The target is Pathogenicity island protein.

Target sequence: MNKEEIKKIVVDYINKNESASYAELQWLFEKKGYDYKGKLLSCSDVCEHVVFWSGWNAEAFDLMTELLHEGVAYREPAHPLRYLMDGAALTLPKVQRAVQYKTDHWAPVVFVKGLDPELMTSQVKIKAEGTE

Starting nanobody (VHH), numbered sequentially along the chain: QVQLQESGGGLVQAGGSLRLSCAASGRIYGPLNMGWFRQAPGKEREFVAAVISSGSNTYNADSVKGRFTISRDNAKNTVSLQMNSLKPEDTAVYYCAADQGLIIRFGEFKYWGQGTQVTVSS

A model of the two together, with the target as the first chain:
Amino acid sequence: MNKEEIKKIVVDYINKNESASYAELQWLFEKKGYDYKGKLLSCSDVCEHVVFWSGWNAEAFDLMTELLHEGVAYREPAHPLRYLMDGAALTLPKVQRAVQYKTDHWAPVVFVKGLDPELMTSQVKIKAEGTE
Amino acid sequence: QVQLQESGGGLVQAGGSLRLSCAASGRIYGPLNMGWFRQAPGKEREFVAAVISSGSNTYNADSVKGRFTISRDNAKNTVSLQMNSLKPEDTAVYYCAADQGLIIRFGEFKYWGQGTQVTVSS
């Protein structure tokens, strides 16, 4: 399965379900046989230690960045229990305050369908796993 | 690899309490994520609780929220499950499980204990 095929499936999934977590999308990739596995982290462009997800390759993370840029979805903070229900979570300490962290911390998020009414210029960064 | 040994199971009256413990041993490279699962006769194994390697993140299934408390002793690679206000529906084999890495999958832990029976009588 190529990027354009899985991208359409992800867009349809988010539109139907109103939102999707990274854990949920990971299970969707596996169900569809998309090769997402890698050793990168997705993190905030304002703080590289605020990590959204891990374990994907560049193509998979870039797919989600494209959806953000195209206005298909935007990120919102999510409760960690969403990830328990979706079956997976990061093992990093959770972000609790808006500070510049010196070590990797997990900020649970979901992709919500539609345009971000408070649209910002912030971008997702990708870095190698295992810095923590 | 990693070996897990449960203890503390047994027979208890409804409304009572029980404390399970699980010790990890073997070749442990870095912090473990540890948790508890249970399987009642004729049912699928279900998640009960987990504590993530950082120690600050704990997760509980809704069915046990407020009654069960998971805790860990990082110095000894030991996880415990304090079970209060036990009900006959809590009767099951309880399995300790562990995993390593930045992602934990609550249904797919890599290492499993042998299980310990908990029976809650009416």

All structures and outcomes here are computed rather than measured, and reflect how a structure prediction model rates each variant's interface.

The first candidate carries I52->T and N57->Y in CDR2 and Q100->Y in CDR3, and it scores below the starting design. Originally, binder I52 rests against target T91, while binder N57 hydrogen-bonds to the backbone of target L92 and lies against K94. Binder Q100 has no lasting partner. The model cannot place the variant reliably, and the loss cannot be assigned to any one edit.

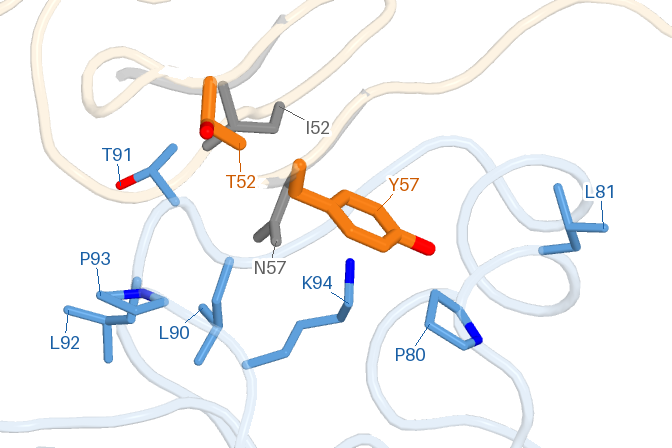
N57->Y and I52->T are laid onto the earlier pose near target T91, L92 and K94, with old side chains gray, new ones orange and target residues blue. Only one of the repeated predictions is pictured each time, with dashes for its possible hydrogen bonds; a bond that most other predictions lack is treated as absent in the text.

Two CDR3 edits, L102->I and R105->Y, give a candidate that scores above the starting design. Binder I102 keeps leucine's contacts with target S54 and L92 and its backbone hydrogen bonds to T91, but loses E129. Binder R105 formed a salt bridge with target E30 and a hydrogen bond to Y36. The tyrosine instead hydrogen-bonds to target Q26 and meets A88, while staying against W27. An aromatic ring with a polar tip may suit this patch, although either edit could account for the gain. Both are carried forward.

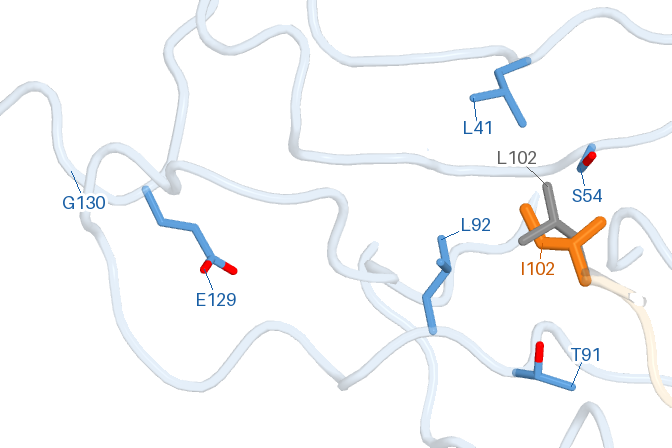
L102->I is shown among target L41, S54, T91, L92 and E129.

With I104->M alone, the next candidate falls far below the best design so far. Binder I104, in CDR3, pairs its backbone with that of target A89 and lies against A89 and T91. The variant has no dependable pose. Isoleucine branches at its beta carbon and favors an extended backbone, so the more flexible methionine may support this strand pairing less well.

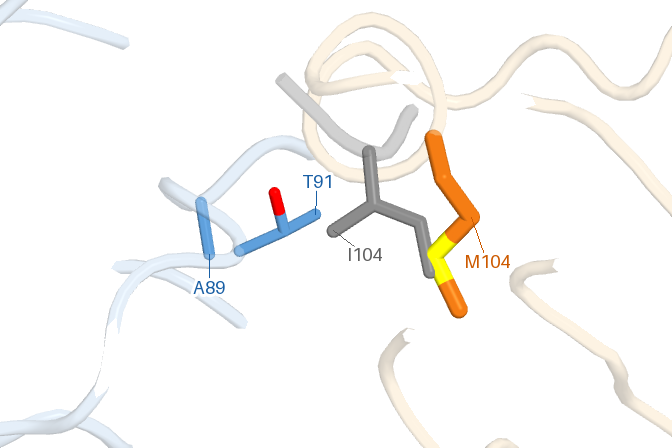
I104->M is overlaid on the earlier pose beside target A89 and T91.

Tried by itself, I52->T also scores far below the best design so far. Threonine keeps isoleucine's branching, but is smaller and brings a hydroxyl to the contact with target T91. The model finds no convincing placement for it. Lost nonpolar contact may matter in this particular sequence background.

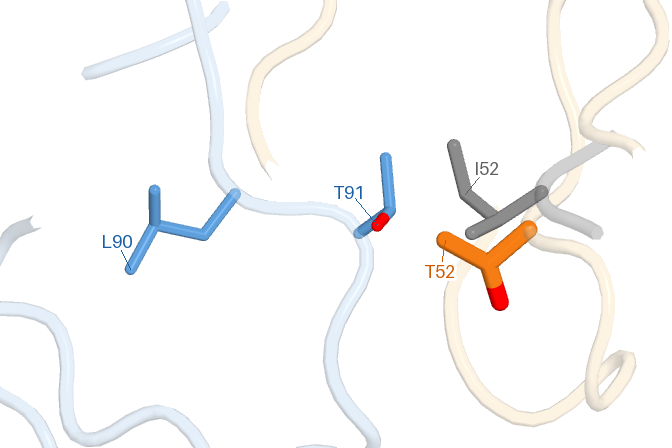
I52->T appears next to target L90 and T91.

The CDR2 edit S56->G lands far below the best design so far. Binder S56 only grazes target P93, yet without it the binding position becomes uncertain. So faint a contact does not explain so large a drop.

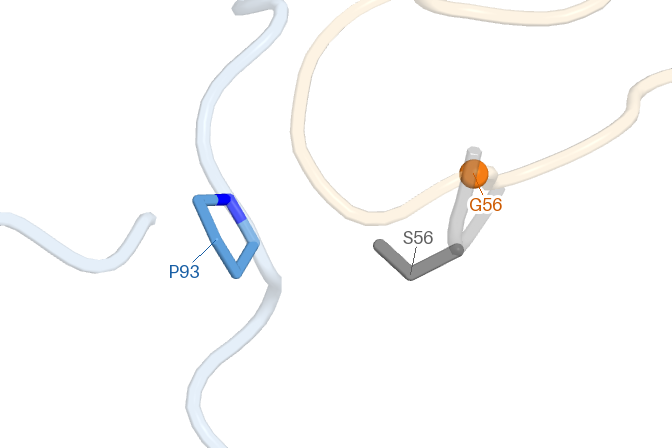
S56->G is laid onto the earlier pose near target P93.

Combining I52->T, I104->M and G107->N gives a score far below the best design so far. The two binder isoleucines both touch target T91, whereas binder G107, in CDR3, just brushes target G87. No reliable pose emerges. Since each of the first two edits loses alone, this says little about N107.

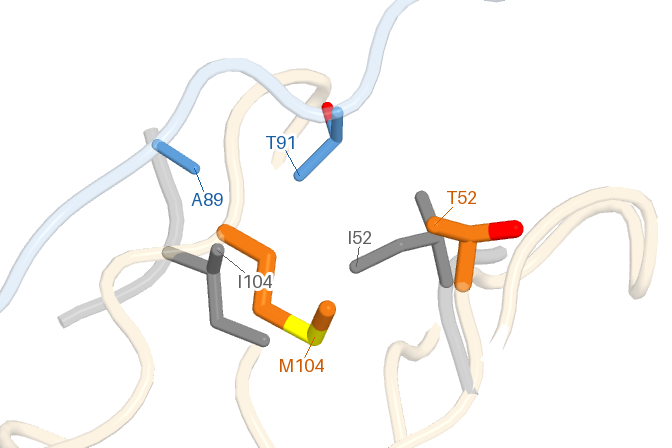
I104->M and I52->T are superimposed on the earlier pose by target A89 and T91.

The pair I52->T and I104->M likewise scores far below the best design so far. It replaces two hydrophobic side chains around target T91, one of which also covers A89, and leaves the complex poorly defined. Neither edit compensates for the other, and the drop does not require N107.

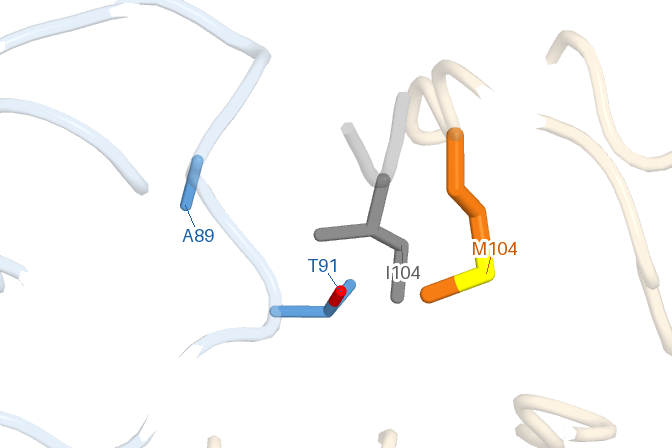
I104->M is set on the earlier pose with target A89 and T91.

A candidate with N33->S, Y59->G and I102->S, one edit in each CDR, comes in far below the best design so far. Beforehand, binder N33 touches target T91, binder Y59 leans on target L84, and binder I102 sits against target S54 and L92. All three side chains shrink, and the model no longer settles on a pose. Lost packing is a plausible cause, but the edits cannot be separated.

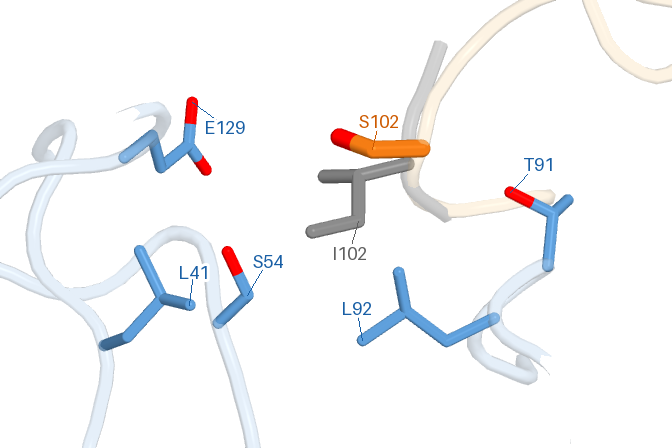
I102->S is shown with target L41, S54, T91, L92 and E129.

Next come Y29->S, I52->T and G107->N, which together score above the best design so far. Binder T52 still lies against target T91 and now also hydrogen-bonds to its backbone, which an isoleucine side chain cannot do. Binder position 29, in CDR1, has no persistent contact before or after, and N107 gives up glycine's light touch on target G87.

The new hydrogen bond cannot be the whole explanation, because I52->T alone loses heavily. Its value seems to depend on the accompanying edits, perhaps through loop shape, though the contacts do not show how. All three edits are kept.

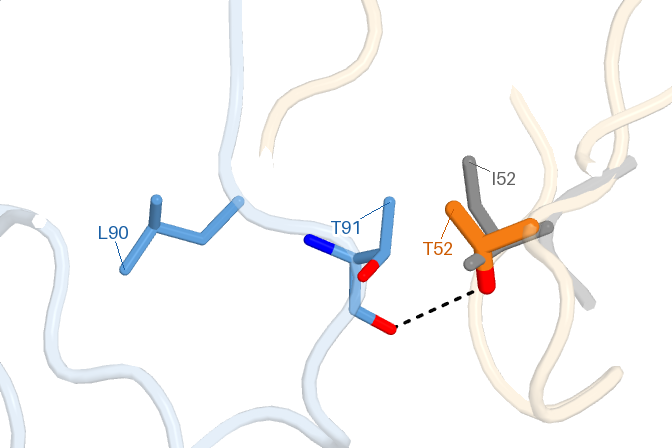
I52->T is drawn beside target L90 and T91.

On this background, S56->G scores above the best design so far and is carried forward. The faint contact with target P93 disappears, but binder G55 gains a backbone-to-backbone hydrogen bond with target T91, and binder Y59 now reaches target P80. Glycine allows backbone angles that other residues disfavor, which may let CDR2 settle closer. The same edit lost earlier, so any such benefit appears to need one or more of S29, T52 and N107 in the binder.

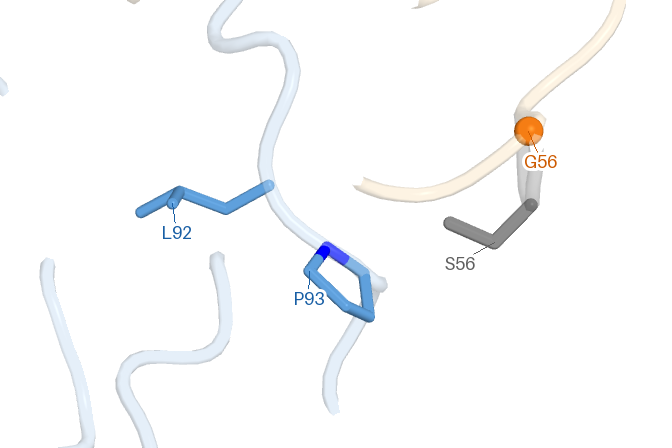
S56->G is shown near target L92 and P93.

Together, binder edits S54->G, G101->A and F106->L put the candidate far below the best design so far. Binder S54 skims target T91, L92 and P93, and the backbone of binder G101 hydrogen-bonds to T91. Binder F106 spreads over target L84, G87, A88 and A89, and pairs its backbone with G87. The variant's placement is uncertain. Leucine may cover less of that surface, or the glycine changes may reshape the loops.

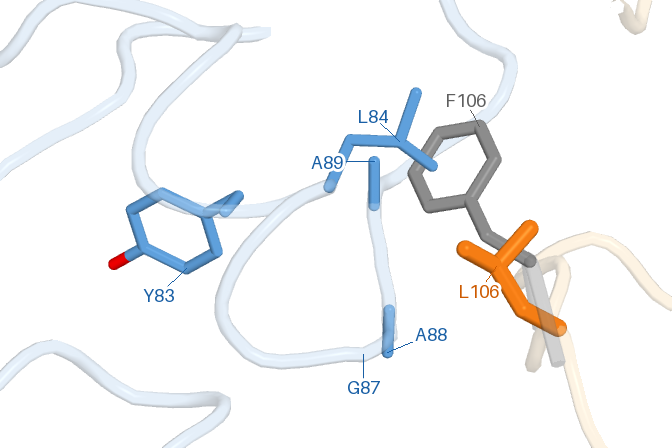
F106->L appears with target Y83, L84, G87, A88 and A89.

The candidate bearing T52->Y and S54->P in CDR2 scores far below the best design so far. Tyrosine replaces the small side chain that hydrogen-bonds to the backbone of target T91, and proline restricts the loop where it passes target T91 to P93. Crowding or backbone strain could be responsible, but there is no trustworthy pose to check either against.

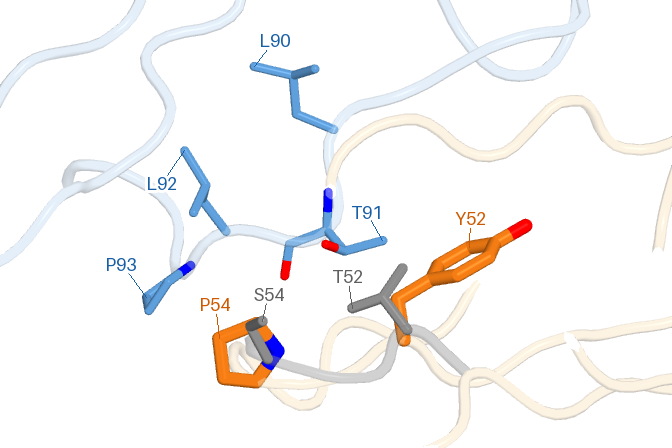
S54->P and T52->Y are shown along target L90, T91, L92 and P93.

Pairing N33->D with F106->Y also scores far below the best design so far. Binder N33 by now makes only marginal contact with target T91, and aspartate puts a negative charge there. Tyrosine adds a hydroxyl to the ring facing the largely nonpolar target L84, G87, A88 and A89. Either group could be costly to bury, although the model yields no clear arrangement to show it.

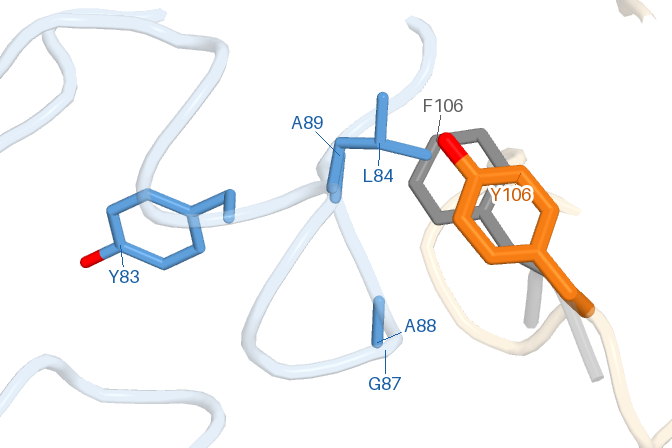
F106->Y is laid onto the earlier pose against target Y83, L84, G87, A88 and A89.

The single edit Y59->T drops the score far below the best design so far. Binder Y59, in CDR2, lies against P80 and L84 on a helical part of the target, and the variant cannot be positioned with confidence. Threonine is probably too short to span them, which also fits the loss in the earlier candidate containing Y59->G.

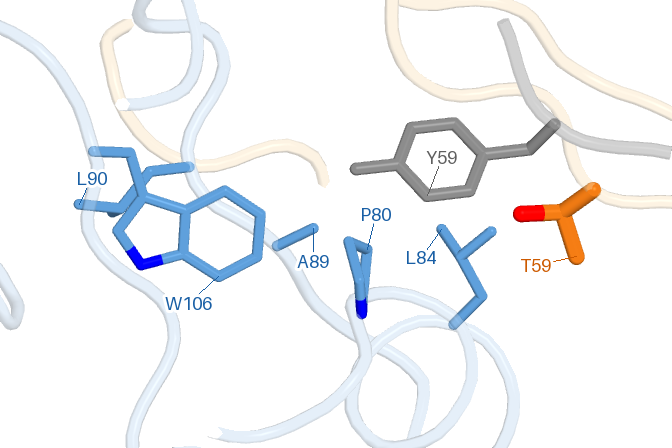
Y59->T is shown among target P80, L84, A89, L90 and W106.

With I102->T and F106->A, the candidate scores far below the best design so far. Binder I102 and F106 flank the CDR3 stretch that pairs with the target backbone, one meeting target S54 and L92, the other the patch around L84 and A88. Both edits remove hydrophobic surface, which may explain why the pose is unresolved, but their separate effects are unknown.

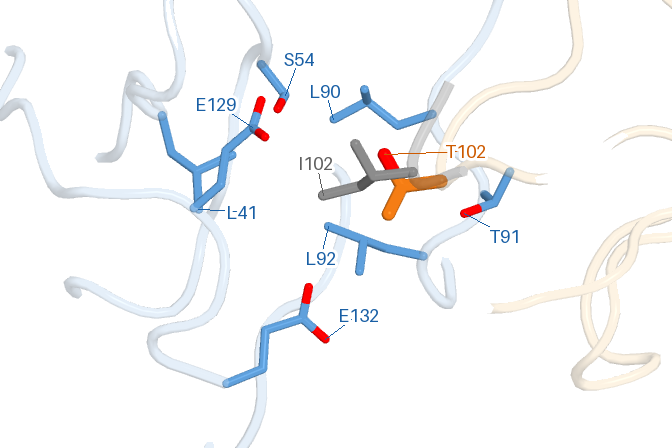
I102->T is overlaid on the earlier pose near target L41, S54, T91 and L92.

The best design overall carries Y29->S, I52->T, S56->G, L102->I, R105->Y and G107->N. It scores far above the starting design, and its interface is predicted with confidence.

Final sequence: QVQLQESGGGLVQAGGSLRLSCAASGRISGPLNMGWFRQAPGKEREFVAAVTSSGGNTYNADSVKGRFTISRDNAKNTVSLQMNSLKPEDTAVYYCAADQGIIIYFNEFKYWGQGTQVTVSS

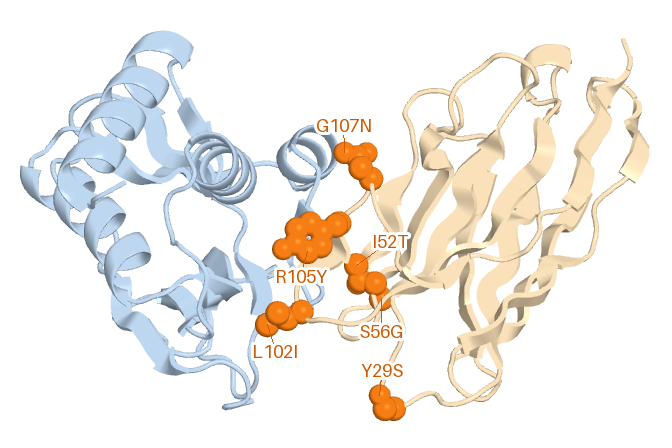
The whole final complex is shown with the target pale blue, the binder pale orange and the side chains that differ from the start as orange spheres.

The predictions favor a binder that follows the target's backbone from G87 to L92. CDR3 supplies backbone hydrogen bonds from G101, I102, I104 and F106, with hydrophobic side chains alongside. The preferred pattern is branched, nonpolar residues at binder 102 and 104, phenylalanine at 106, and I103 against target W53. Binder Y105, adopted together with I102, offers a ring to target A88 and a hydrogen bond to Q26.

On the helical surface, the predictions favor a large aromatic side chain at binder 59, covering target P80 and sharing L84 with framework F47. Elsewhere in CDR2, N57 hydrogen-bonds to target L92 and K94, while T52 and G55 engage the backbone of target T91. A small hydroxyl side chain at binder 52 and glycine at 56 are favored only in designs that also carry S29 and N107.

The predictions argue against methionine at binder 104 and a short side chain at 59. From combined edits only, they also caution against small polar residues at 102, replacing F106, and adding bulk at 52 or proline at 54.